# Tuning a minibinder for glycine cleavage system H protein

A lone glycine interrupts a run of valines on one strand of our target, the lipoyl-binding domain of glycine cleavage system H protein from Myxococcus xanthus. A 72-residue minibinder lays its first strand alongside that stretch, backbone to backbone. All the structures here, and every shift in binding, come from computation rather than experiment.

Target sequence: SVVVGVTQHAQESLGDVVYVELPKVGSTVTEGKQFGVIESTKAVSELYSPLTGKVVKVNDGLSDNPSTVNTDPYGAGWIVEIE

Starting binder: ERERERRRNRRYYYLFLRFKDENGVEETWYVVIAIDVDKNVVLVAAYRVRTGELIPIGDPESVRAFEELLNR

The two are predicted to dock like this:
């Protein structure tokens, strides 16, 4: 499986994240296709998948604490796990 | 005129991918995707953190811009 998230560069460009929309576990994401949304105080950005696979896990913690994407993008701020 | 100046209509989207290979070794890759205003999505490059290997996929100028970002 592969854990996907945004880099330090990406979270800085996004600004303060206030909401994330994630795919459902069990759904399929396709390389180059939108699978979710990140909303920040600056803008709304679509999340596009870098690979094709099945979503096996999503970071439910981002529902209550979306700013984790900003504070710990490589750790607790992960987005989805794809197989 | 430099056609590259119109690239400001593109957004670059930087992701990491983290996984363990068949031997249990953790790999991290950075992937950059370009998204234009018409929502055309183009994979630009992938960068393997452990080795420094760059896989160019998109147009040469976008790949060069990514390489410069990696080198700071």

The binder's Y14, F16 and R18 form backbone hydrogen bonds with the target's T7, G5 and V3, respectively. Its second and third strands cover a patch around target Y48 and P50, and its second helix reaches target H9. Each mutant is made from, and compared with, the best design so far, called the template.

## F16V

What happens when a phenylalanine in the binder's first strand shrinks to valine?

Prediction: Computed binding goes down sharply with F16V, and the template stays as it is. F16 rests against target V4, G5, V6 and Y74, whereas the mutant cannot be placed reliably on the target. Glycine has no side chain, so the ring probably fills space over G5 that valine is too short to cover.

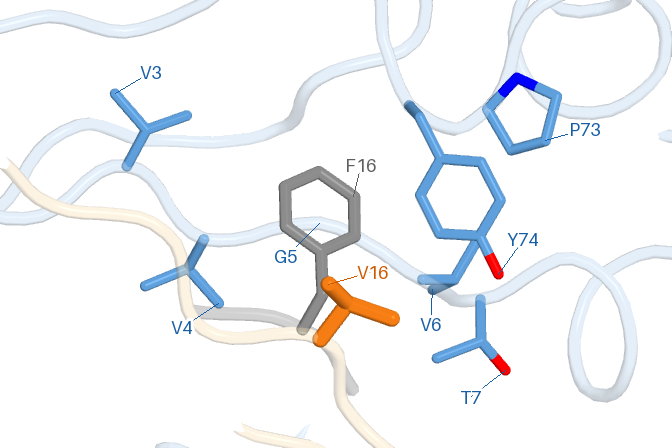
F16V laid onto the template's pose, with the old side chain gray, the new one orange and target residues, including G5 and Y74, blue. Only one of the repeated predictions is pictured each time, with dashes for its possible hydrogen bonds; the description keeps to bonds found in a majority of the models.

## R18W

Can tryptophan replace the arginine two places along the strand?

Prediction: R18W is predicted to be harmful and is dropped. Besides pairing with target V3, R18 donates a hydrogen bond to the backbone of target Y74. The mutant has no dependable modelled pose, so it is only a guess that the bulky double ring fits poorly here.

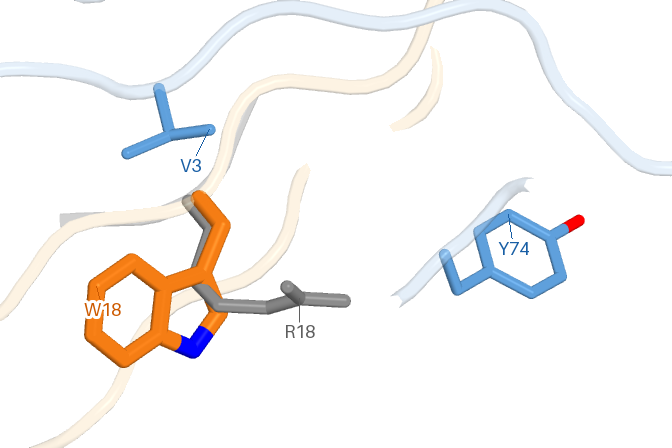
R18W beside target V3 and Y74.

## Y13M

How does methionine compare with tyrosine earlier in the first strand?

Prediction: Y13M is predicted to boost binding, and this mutant becomes the template. The tyrosine only grazes target E46, while methionine settles against target L47. A flexible, nonpolar side chain suits a leucine neighbour, and that new hydrophobic contact plausibly explains the gain.

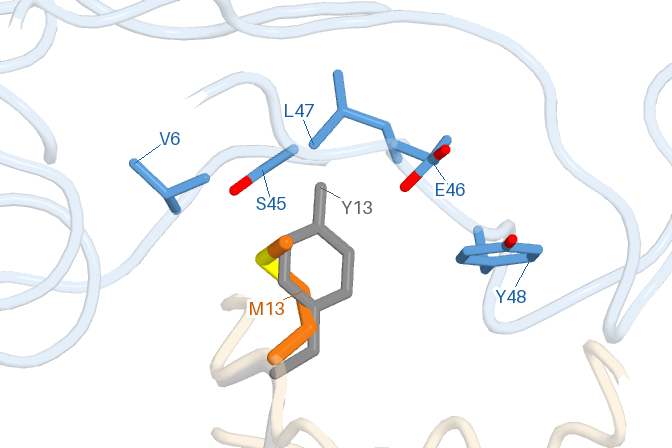
Y13M with target E46, L47 and Y48.

## F16V

What does valine do at binder position 16 with M13 in place?

Prediction: The F16V mutant is again predicted to bind far more weakly and is discarded. The template's ring still lies across target V4, G5, V6 and Y74, and without it no convincing complex emerges. Valine generally favors strands, but that seems a poor substitute for covering this surface.

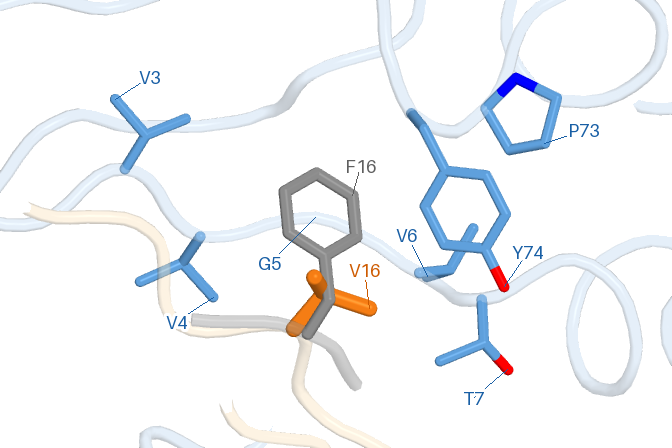
F16V overlaid on the template's pose, near target V4, G5, V6 and Y74.

## Y30L+V41W

What if the binder's second strand loses a ring and its third gains one?

Prediction: Y30L+V41W leaves computed binding about level, so the template is unchanged. Y30 sits against target T7 and Y74, which leucine scarcely reaches. W41 gives up valine's contact with target Y48, but adds target E31 and a hydrogen bond to the backbone of target G32. Binder F16 also picks up target V3. Gains and losses may cancel, or neither mutation may matter much.

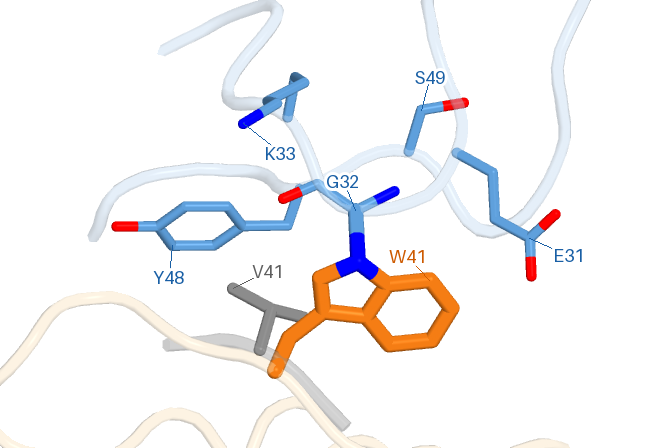
V41W near target E31, G32 and Y48.

## R18Y

How does tyrosine fare in place of the binder's R18?

Prediction: R18Y is predicted to be harmless, though no improvement, and R18 stays. Tyrosine keeps the backbone pairing with target V3 and leans on that valine, while the hydrogen bond to target Y74 disappears. The new packing may make up for the lost bond.

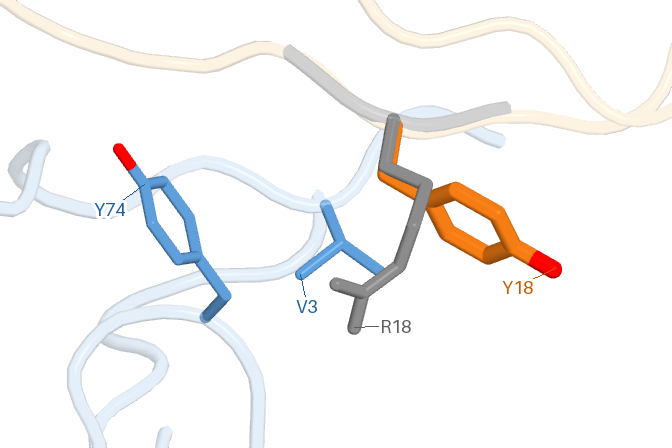
R18Y alongside target V3 and Y74.

## L15Y+R18I

What comes of putting tyrosine and isoleucine into the first strand together?

Prediction: Computed binding hardly moves with L15Y+R18I, and neither mutation is kept. Y15 retains leucine's contacts with target V6 and P50, adds target V4 and F35, and hydrogen-bonds to the backbone of target Y48. I18 keeps only the backbone pairing with target V3.

Nearby, binder Y14 and F16 gain contacts, but M13 loses target L47 and L17 loses target P50. The interface appears to be rearranged with no net benefit.

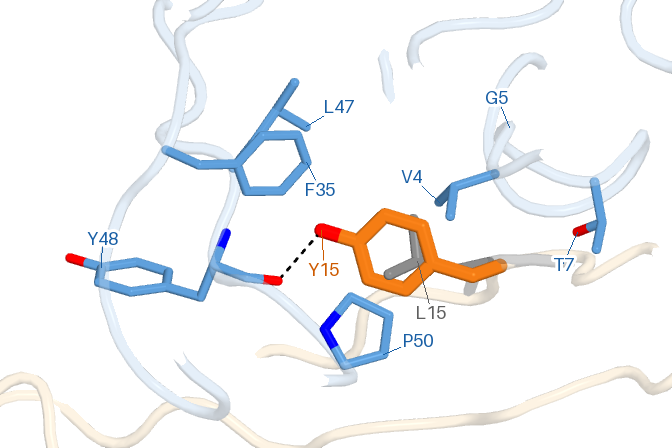
L15Y among target V4, F35, Y48 and P50.

## K39R+R72D

Does it matter if a third-strand lysine becomes arginine and the binder's last residue reverses charge?

Prediction: K39R+R72D is predicted to be neutral, and the template stands. Arginine at 39 forms the same salt bridge with target E46 as lysine, suggesting that either positive side chain will serve. Position 72 makes no lasting contact with the target as arginine or as aspartate.

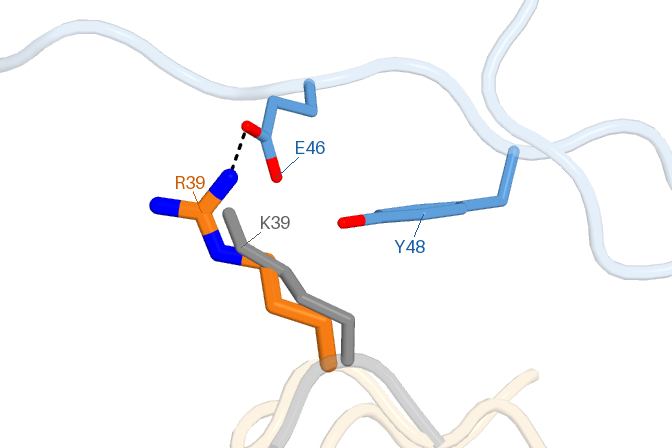
K39R with target E46 and Y48.

## L69M

What does swapping leucine for methionine do in the binder's second helix?

Prediction: L69M makes little difference to computed binding and is not adopted. Both side chains lie against target H9. They are similar in size and both suit helices, so the histidine probably meets much the same nonpolar surface.

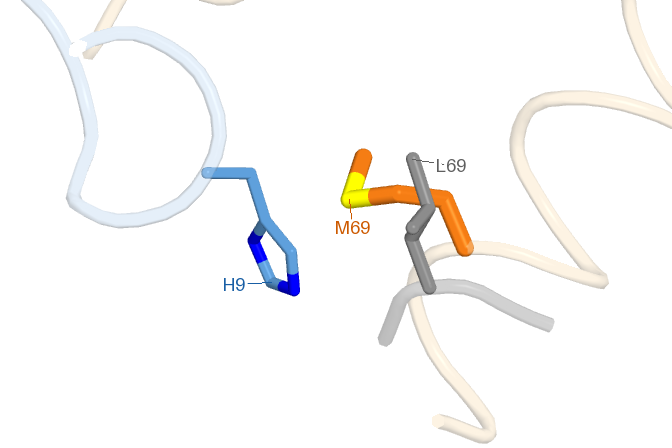
L69M next to target H9.

## F16W

What about a larger ring at binder position 16?

Prediction: The F16W mutant is predicted to bind about as tightly as the template, which keeps F16. Tryptophan preserves phenylalanine's contacts, extends to target V3, T7, P73 and W78, and hydrogen-bonds to the backbone of target V6 and P73. The contacts do not explain why this brings no gain, though phenylalanine may already cover the surface that counts.

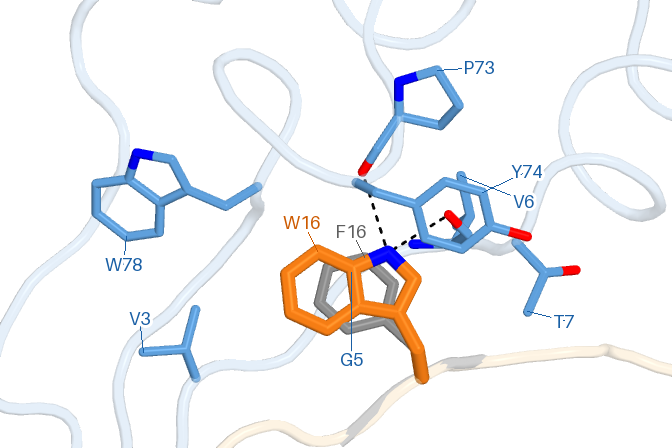
F16W amid target G5, V6, P73, Y74 and W78.

## Y30H

Can histidine take over from tyrosine in the second strand?

Prediction: Computed binding holds steady with Y30H, and Y30 remains. The smaller ring still meets target T7 and Y74, and binder Y14 gains a contact with target H9. Tyrosine's extra length and hydroxyl group seem dispensable here.

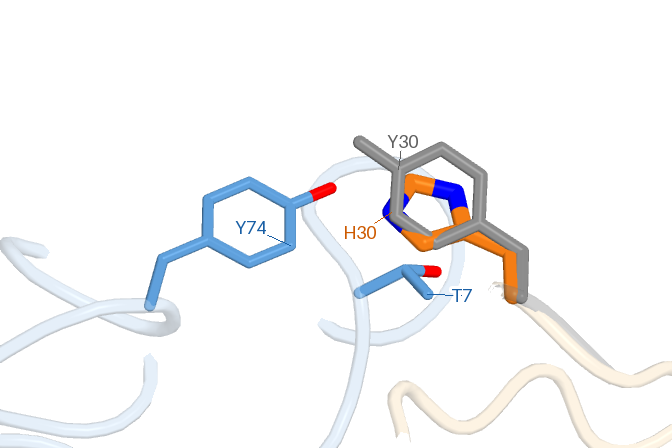
Y30H beside target T7 and Y74.

## F16Y

What does adding a hydroxyl group to the binder's F16 do?

Prediction: F16Y is predicted to leave binding essentially unchanged and is not carried forward. Tyrosine still covers target G5, V6 and Y74, trades target V4 for T7 and P73, and hydrogen-bonds to the P73 backbone. Binder Y30 loses touch with target Y74. Three aromatic residues now perform alike where valine fares badly, which suggests that a broad ring is the useful feature.

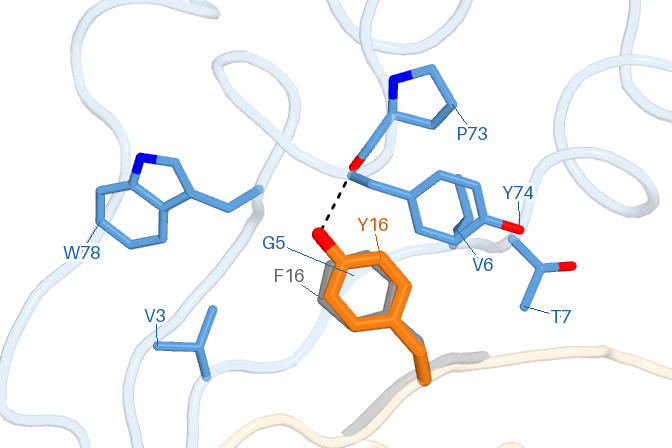
F16Y near target G5, P73 and Y74.

## F19M

How does methionine compare with phenylalanine further along the first strand?

Prediction: With F19M, computed binding stays about the same, and so the template keeps F19. Either residue rests on target V2. A small hydrophobic partner like valine probably needs only a nonpolar neighbour, with or without a ring.

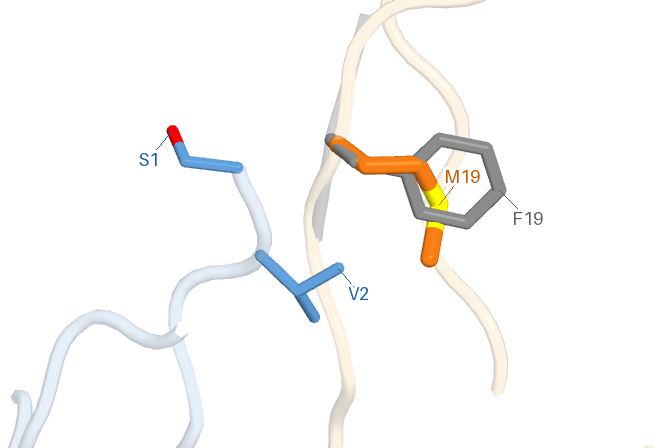
F19M with target S1 and V2.

## Y14F+L17F

What if two more first-strand residues become phenylalanine?

Prediction: Y14F+L17F is predicted to be neither helpful nor harmful, and the pair is set aside. F14 keeps the backbone pairing with target T7 and also touches target H9. F17 holds leucine's contacts with target V2, V4 and P50 and adds target L51. Binder V31 and I33 gain target P50 and Y48, respectively. The patch apparently has room for more bulk without rewarding it.

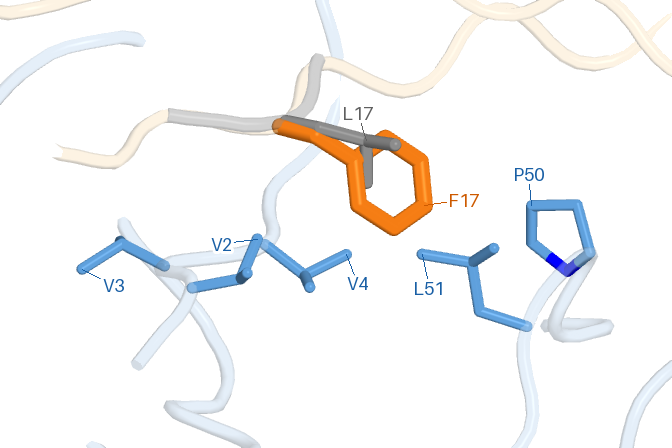
L17F among target V2, V4, P50 and L51.

## V32G+R72Q

What follows from a glycine in the second strand and a glutamine at the binder's end?

Prediction: Computed binding goes up with V32G+R72Q, and both mutations enter the template. Neither binder position holds a steady contact with the target before or after, so the contacts offer no explanation. An indirect effect on the binder's shape is possible, and neither mutation can take the credit alone.

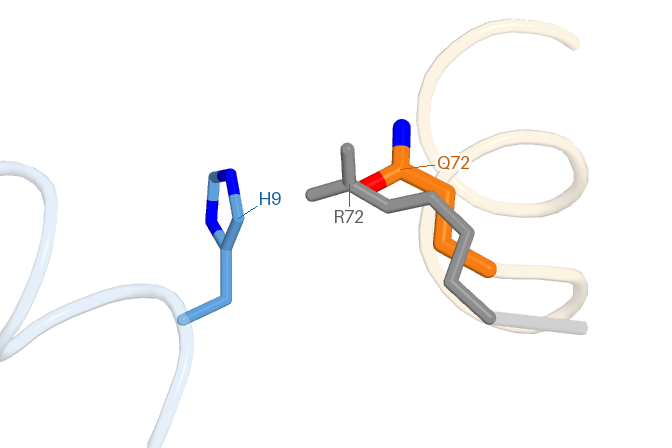
R72Q shown with target H9.

## I33L

Does it matter where the side chain branches at binder position 33?

Prediction: The I33L mutant is predicted to bind more tightly and becomes the template. This second-strand residue switches its contact from target P50 to target Y48. Binder R18 now also lies against target V3, and L69 gains a backbone hydrogen bond to target H9. Leucine branches further from the backbone than isoleucine, which may let it meet the tyrosine ring and seat the binder more comfortably.

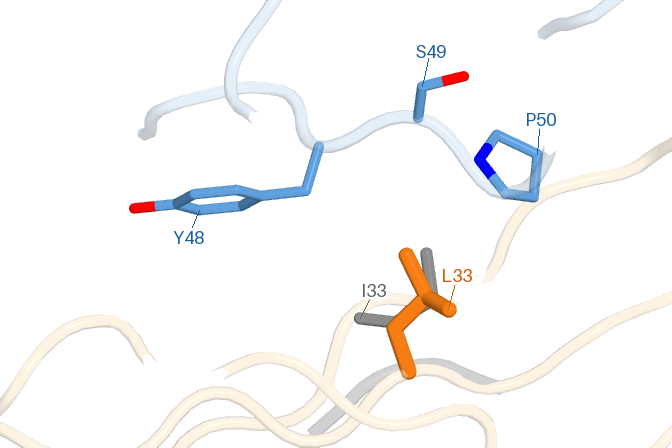
I33L beside target Y48, S49 and P50.

## R18V+Q72Y

How does a valine in the first strand combine with a tyrosine at the binder's end?

Prediction: R18V+Q72Y is predicted to diminish binding, so the template is retained. Valine keeps the backbone pairing with target V3, but loses arginine's packing on that residue and its hydrogen bond to target Y74. Y72 rests on target H9, which glutamine only brushes, and binder F16 adds target T7 and P73. The losses at position 18 may outweigh these gains, but neither mutation is tested alone.

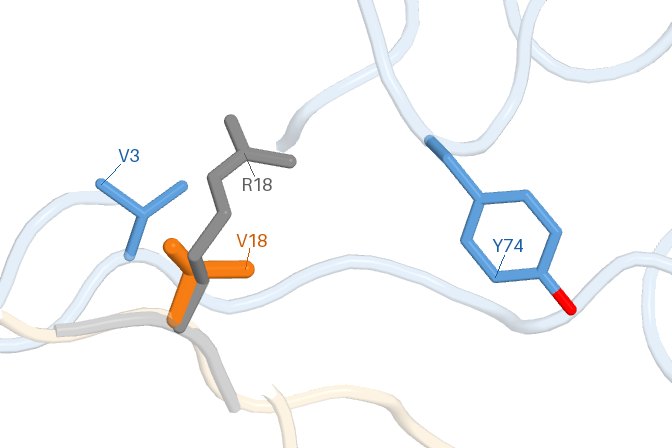
R18V near target V3 and Y74.

## R18F

What does phenylalanine do at binder position 18?

Prediction: R18F is predicted to be harmless but brings no gain, and arginine stays. Phenylalanine preserves both the backbone pairing and the packing with target V3, while losing the hydrogen bond to target Y74. As with tyrosine, that bond seems expendable when a single ring covers V3.

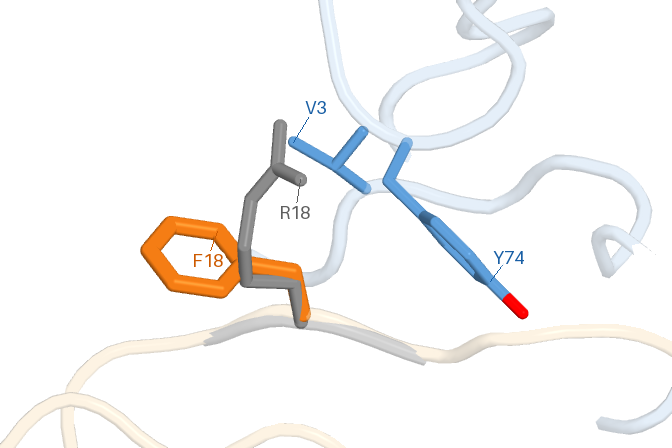
R18F with target V3 and Y74.

## The final design

The best design overall carries Y13M+V32G+I33L+R72Q. It is predicted to bind far more tightly than the starting binder, and its interface is modelled with confidence.

Final binder: ERERERRRNRRYMYLFLRFKDENGVEETWYVGLAIDVDKNVVLVAAYRVRTGELIPIGDPESVRAFEELLNQ

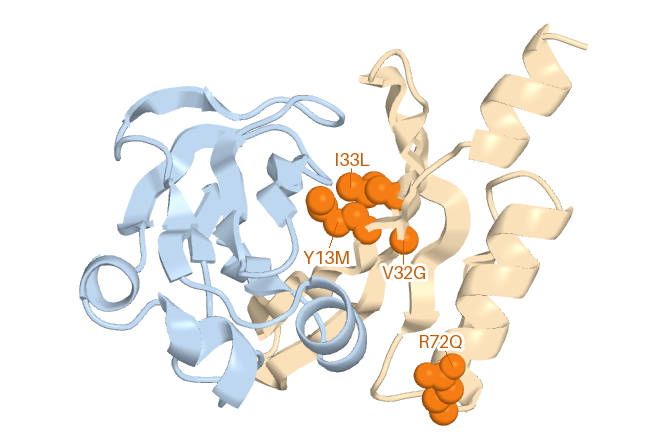
The whole final complex, with the target pale blue, the binder pale orange and the side chains that differ from the start as orange spheres.

## What this target wants from a binder

The predictions favor a binder strand that pairs with target T7, G5 and V3 through positions 14, 16 and 18. The clearest preference is for an aromatic ring at 16, over target G5 and against Y74, where phenylalanine, tyrosine and tryptophan all serve. At 18, arginine, tyrosine and phenylalanine do about equally well. Nonpolar side chains at 15, 17 and 19 cover the target's valines and P50, and methionine, which reaches target L47, is preferred to tyrosine at 13.

Beyond that strand, the predictions favor leucine over isoleucine at 33, joining binder I35 and V41 around target Y48. Lysine or arginine at 39 pairs with target E46, tyrosine or histidine at 30 meets target T7 and Y74, and leucine or methionine at 69 rests on target H9. Glycine at binder position 32 and glutamine at 72 are favored as a pair, for unclear reasons.

The main thing to avoid is valine at 16, followed by tryptophan at 18 and the combination of valine at 18 with tyrosine at 72. Extra contacts alone are a poor guide, since several mutants with larger rings touch more of this target without raising computed binding.